Biochemist: The target is the hydrolase TatD from Gammaproteobacteria, with this sequence: MIDSHCHLDCIDVSQREGGIQSVLDLAHHHGVDRMLCISITLANDAPRRLAKAYDPVWATVGIHPCHAHEEPGVTVETLLELAQADSVIALGETGLDGYHDPVTDVQRESFIAHLEAGKRADLPIVVHTRDAREETIDLIKAHGSTEVAGVLHCFTESWEMAERAIDLGYYISMSGIVSFPKATNVHEVCQKIPADRLLIETDAPWLAPVPYRGKTNEPAFVSHVAEAVATLRGTTPEAIAEQTTENFYRLFRAAQS

The starting design is a 91-residue minibinder: MDVIEKMKELLEKLKEMGVENEELFKRLEYLIKEYPKNNSRYQIDIVNEFQKALFKLYEYFKEHHGDDDDIKEFEELIDDFEEAMYRQYVL

Modelled complex:
Amino acid sequence: MIDSHCHLDCIDVSQREGGIQSVLDLAHHHGVDRMLCISITLANDAPRRLAKAYDPVWATVGIHPCHAHEEPGVTVETLLELAQADSVIALGETGLDGYHDPVTDVQRESFIAHLEAGKRADLPIVVHTRDAREETIDLIKAHGSTEVAGVLHCFTESWEMAERAIDLGYYISMSGIVSFPKATNVHEVCQKIPADRLLIETDAPWLAPVPYRGKTNEPAFVSHVAEAVATLRGTTPEAIAEQTTENFYRLFRAAQS
Amino acid sequence: MDVIEKMKELLEKLKEMGVENEELFKRLEYLIKEYPKNNSRYQIDIVNEFQKALFKLYEYFKEHHGDDDDIKEFEELIDDFEEAMYRQYVL
């Protein structure tokens, strides 16, 4: 199976014999053979460096909306240039965050640039969205492509929003939150997502699933996300692993090479 | 409820239950104090450290208390905290 969203460079391996390789070895032992390492800023190229150094690892290029003010004025051309490396299979993390403060013009401008770059490069978009449901959908419609598509990662919003994104060709990703007993909205969304639109992720090092709550999360633990999803959908973890792997390669076409 | 208000509420309830561990309560109180000093991007790391300390306290409580009803109450408080946590966590 594949972890579709982790911040592998943010995992503290200082106490682990073997460093990053020990993280990858544990992932493989749990049947997690590949992972997508997600960019937070352009200035930190650690995702691309990890993908070059480690065979199981793919990378994105992008600017997280909460960091957009640190890297304003990003151009389509800059994103296209950085995304030329073979291990880069998507653009992101990008999107809108209106939770603590209203969505800013810097966030909108950055998200638009990523959407337009993805359309030009045939690269899907890894989207962060929080308390910005209508505007996230509106910008995807205006500047994105249904053929290129993307994913709403670590999804916690409404089924209505998920349905609208799916109608635009988008995938919906479940994180360790789906295993939390009181995440009832996320459980309901998980049960409603069409089988061919589902992805799974860790968002490591945060949000460790049951039974690893209170531990540092890592790609190996996406197997427990698969277990939680399988229980909610009345199927097996193996069936979830197979379906979400197929969905990953359908969305992230550059990974098939 | 804001995750910081849930963190404060949880700590008060644990004290009312007679949960004791001076070191871990000091750690939890410290993290509550640090939370508002950080912007939303880095508050996730404070919440993550709070969850780690909370689970250490839970394991300590299970080992030193044998009452199943109190253990279930602690588990409910963890679940309530995580509901607040995931509504505010995004990365």

How does it sit?

Structural biologist: Its third and fourth helices and its tail lie against a site made mostly of loops. Helix 3 meets the target's H67, H100, W206 and R213 through T216. Helix 4 pairs acidic side chains with the target's K182 and R213, while the tail reaches target residues including H64, Y99 and R130. Every structure and outcome here is computed, and none is confirmed by experiment.

Biochemist: What does I44M do in helix 3?

Structural biologist: The predicted effect is neutral. Methionine rests against the target's W206 just as isoleucine does, so either hydrophobic side chain seems to serve. We keep isoleucine.

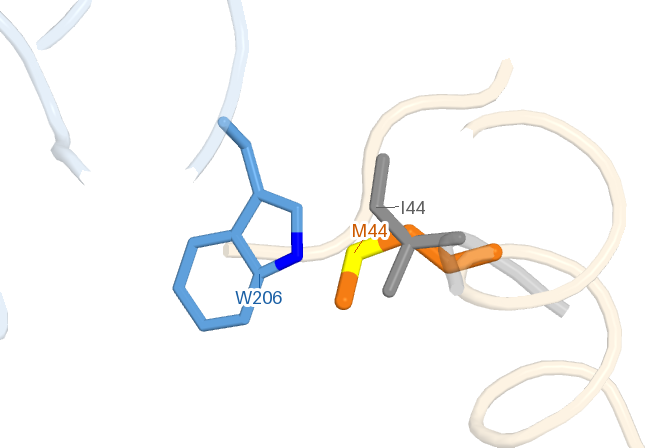
I44M beside the target's W206, with the old side chain gray, the new one orange and target residues blue. These views use one predicted model apiece and draw its polar contacts as dashes; only those that persist from model to model count as bonds in the text.

Biochemist: And Y89H, in the tail?

Structural biologist: It is expected to make little difference. Histidine preserves tyrosine's hydrogen bond to the target's D203 and its packing against W206 and L207. It adds a backbone bond to the target's R130, while the binder's Q88 loses its bond to Y99, perhaps an even trade. Tyrosine stays.

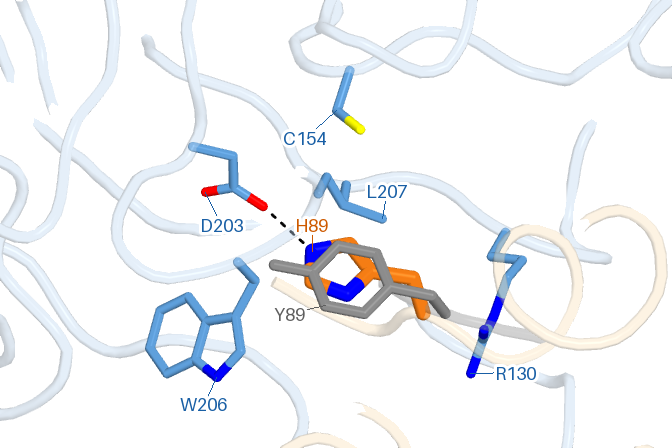
Y89H with target residues R130, D203, W206 and L207.

Biochemist: What about F55Y, in helix 3?

Structural biologist: This candidate is a poorer predicted binder, so we drop it. Both rings lie against the target's R213 and G214, and tyrosine adds a hydrogen bond to R213. The contacts don't explain the decline, though a hydroxyl can cost more to strip of water than its bond repays.

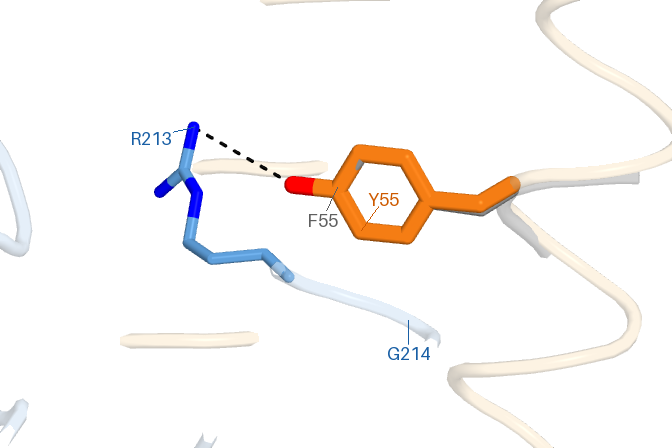
F55Y with target residues R213 and G214.

Biochemist: How does Y42I fare, in the same helix?

Structural biologist: No real change is predicted. Tyrosine only grazes the target's H67, and isoleucine makes no lasting contact, suggesting a peripheral position. A few hydrogen bonds disappear elsewhere without evident cost. The starting design stands.

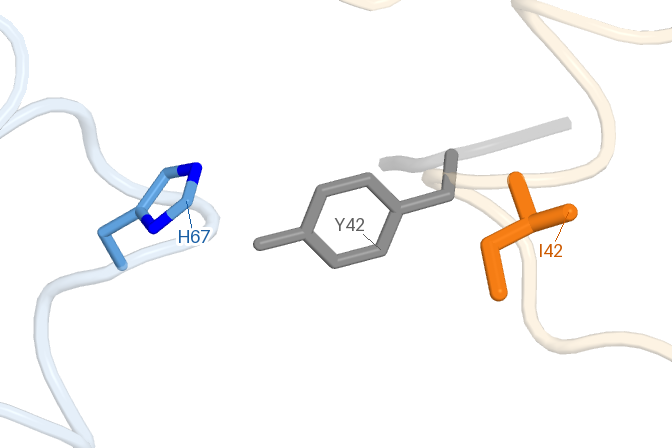
Y42I near the target's H67.

Biochemist: Suppose we make S40D, also in helix 3.

Structural biologist: That is expected neither to help nor to hurt. Aspartate touches the target's H100 as serine does and adds a hydrogen bond to it, but the binder's R41 loses its bond to H67. The two may cancel, and we retain serine.

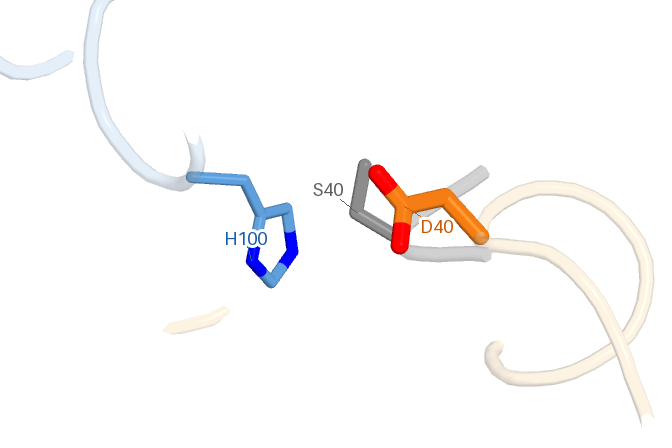
S40D beside the target's H100.

Biochemist: What happens with Q88G, at the start of the tail?

Structural biologist: The predicted effect is positive. Glutamine packs against and hydrogen-bonds to the target's Y99, with a backbone bond to R130. Glycine instead makes a backbone bond to H100. The binder's R87 and Y89 now meet Y99, with Y89 leaving W206 and L207 and also reaching H100. Glycine's small size and flexibility probably let the tail settle differently. This becomes the best design so far.

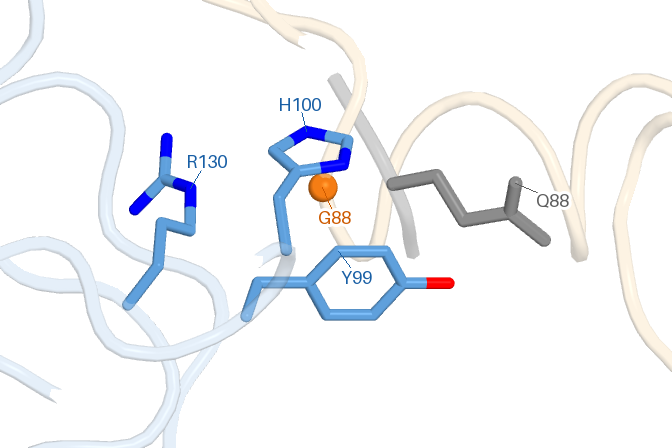
Q88G with target residues Y99, H100 and R130.

Biochemist: On that background, what does L91A do at the tail's tip?

Structural biologist: It is expected to hurt. Leucine nestles against the target's H64 and W206, with a backbone bond to H153. Alanine keeps the latter contacts but loses H64, and the binder's Y89 moves off Y99 and H100. A methyl group may be too small to anchor the tail, so leucine stays.

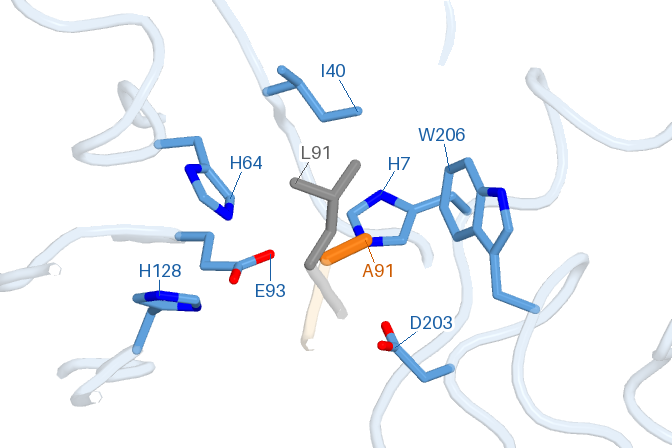
L91A with target residues including H64 and W206.

Biochemist: And E82K, in helix 4?

Structural biologist: The predicted effect is strongly negative. Glutamate forms a salt bridge with the target's R213. Lysine still touches the target's F180 and bonds to the backbone of A208, but that bridge is gone, as are the contacts of the binder's E76 and D79 with K182. A positive charge facing this basic patch likely unsettles the helix. We keep glutamate.

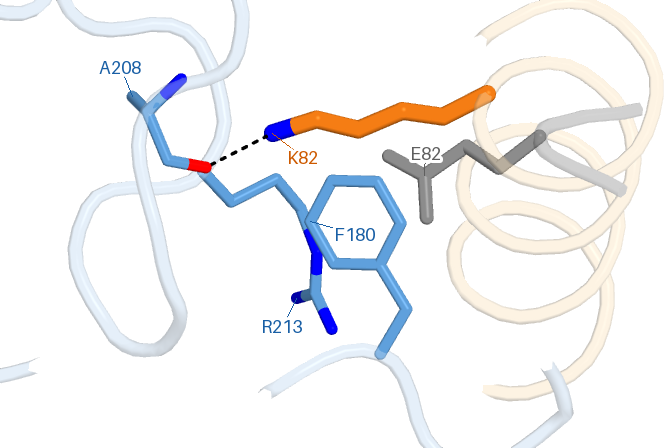
E82K with target residues F180, A208 and R213.

Biochemist: How about E76D, earlier in that helix?

Structural biologist: Predicted binding is about the same. The shorter aspartate only brushes the target's K182, giving up glutamate's salt bridge. That bridge seems dispensable, perhaps because the binder's D80 also pairs with K182. The substitution isn't carried forward.

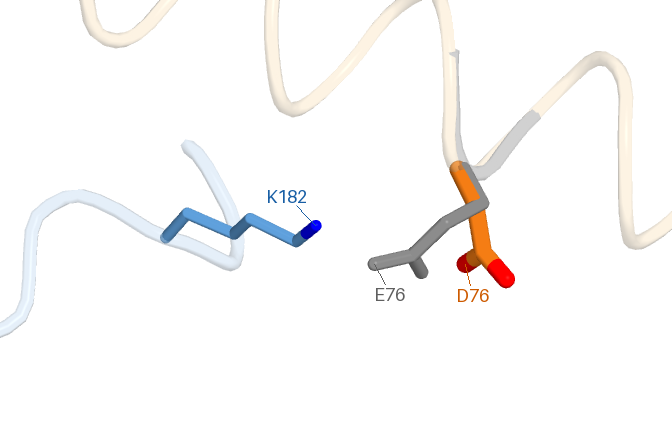
E76D near the target's K182.

Biochemist: What comes of F55W?

Structural biologist: It gives a better predicted binder. Tryptophan lies against the target's R213 and G214 as phenylalanine does, while the binder's E75 gains a salt bridge with R213 and its Q51 leaves G214. The broader ring may cover the arginine and glycine more fully, without tyrosine's hydroxyl to accommodate. The best design so far now carries Q88G and F55W.

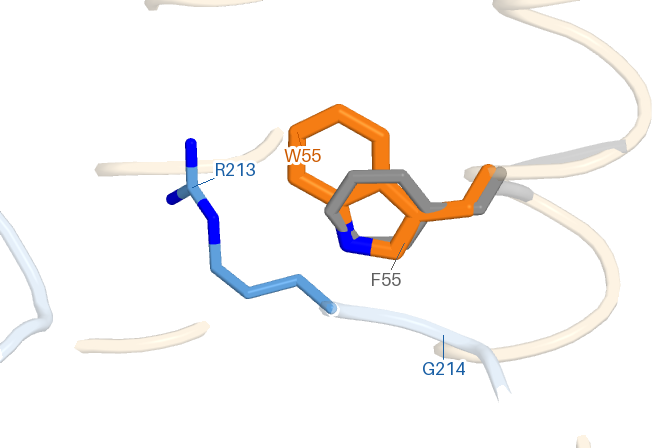
F55W with target residues R213 and G214.

Biochemist: From there, what does G88D do?

Structural biologist: Aspartate is expected to hurt. It keeps glycine's backbone bond to the target's H100 and adds packing and a hydrogen bond with Y99, but the binder's Y89 loses its hold on Y99. A side chain here seems to compete with that neighbor, so glycine remains.

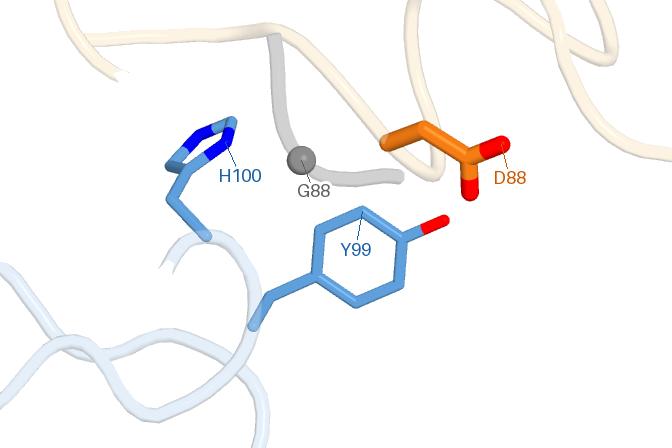
G88D with target residues Y99 and H100.

Biochemist: And L91E?

Structural biologist: That candidate is a poorer predicted binder, and we set it aside. Glutamate still touches the target's W206 and adds backbone bonds to H64 and H128, but loses leucine's packing against H64. Polar contacts apparently cannot replace hydrophobic bulk here.

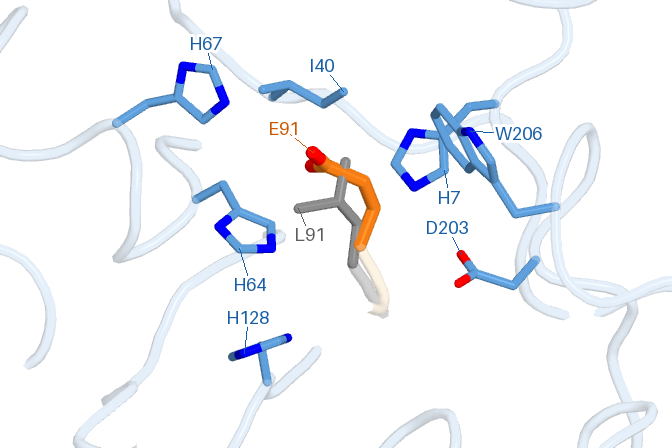
L91E with target residues including H64, H128 and W206.

Biochemist: What about R41K, in helix 3?

Structural biologist: Its predicted effect is negative, so arginine stays. Both side chains rest against the target's H67, but only arginine hydrogen-bonds to it. That bond also vanishes in several neutral candidates, so it is unlikely to be the whole explanation. Arginine's flat guanidinium group may simply suit the histidine ring better.

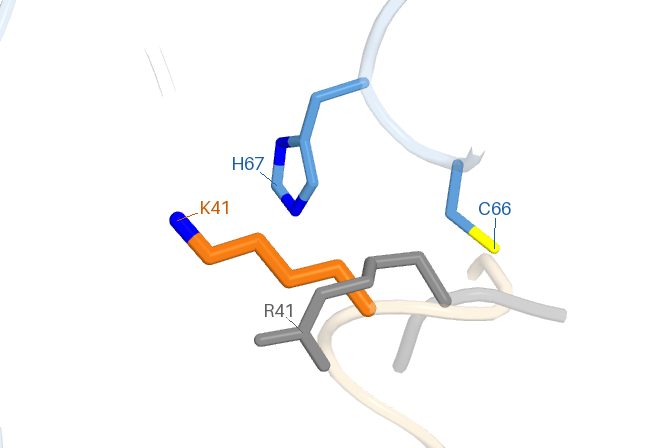
R41K with target residues C66 and H67.

Biochemist: How does L91A behave with W55 in place?

Structural biologist: Again it is expected to hurt. Alanine gains a backbone bond to the target's D203 but once more loses the packing against H64. All the replacements here share that loss, which suggests it matters. We keep leucine.

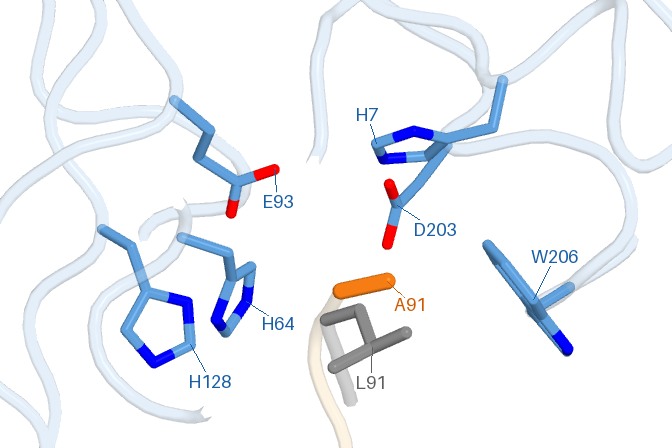
L91A with target residues including H64, D203 and W206.

Biochemist: And G88M?

Structural biologist: Methionine makes a poorer predicted binder and is dropped. It packs against the target's Y99 and trades the backbone bond to H100 for one to R130, much like the original glutamine. The binder's Y89 again loses Y99. Neutral polar, acidic and hydrophobic side chains all trail glycine, so the likely advantage is having none.

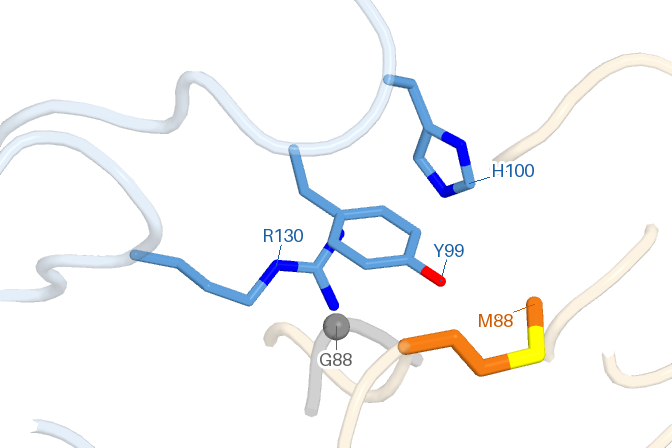
G88M with target residues Y99, H100 and R130.

Biochemist: Which design comes out best overall?

Structural biologist: The one with Q88G and F55W. It is a better predicted binder than the start, and its interface is modelled with confidence. Its sequence is: MDVIEKMKELLEKLKEMGVENEELFKRLEYLIKEYPKNNSRYQIDIVNEFQKALWKLYEYFKEHHGDDDDIKEFEELIDDFEEAMYRGYVL

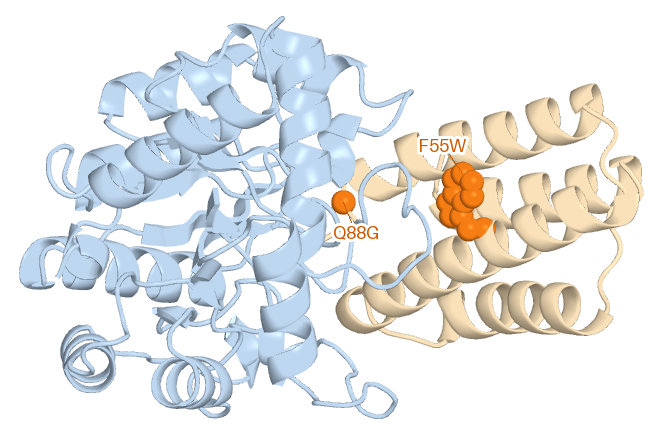
The final complex, with the target pale blue, the binder pale orange and the side chains that differ from the start as orange spheres.

Biochemist: So what does this target want from a binder?

Structural biologist: The predictions favor acidic side chains along helix 4, facing the target's K182 and R213, notably glutamate at binder position 82. In helix 3, they favor tryptophan at 55 against the target's R213 and G214, and arginine at 41 against H67. In the tail, they favor glycine at 88, leaving room for the binder's Y89 against the target's Y99 and H100, and hydrophobic leucine at 91 against H64 and W206. Binder positions 40, 42, 44, 76 and 89 tolerate the substitutions tried.

The predictions argue most strongly against a positive charge at 82, and also against lysine at 41, tyrosine at 55, a side chain at 88, and a small or acidic residue at 91. Avoid judging by added hydrogen bonds alone, since several candidates gain them and are still poorer predicted binders.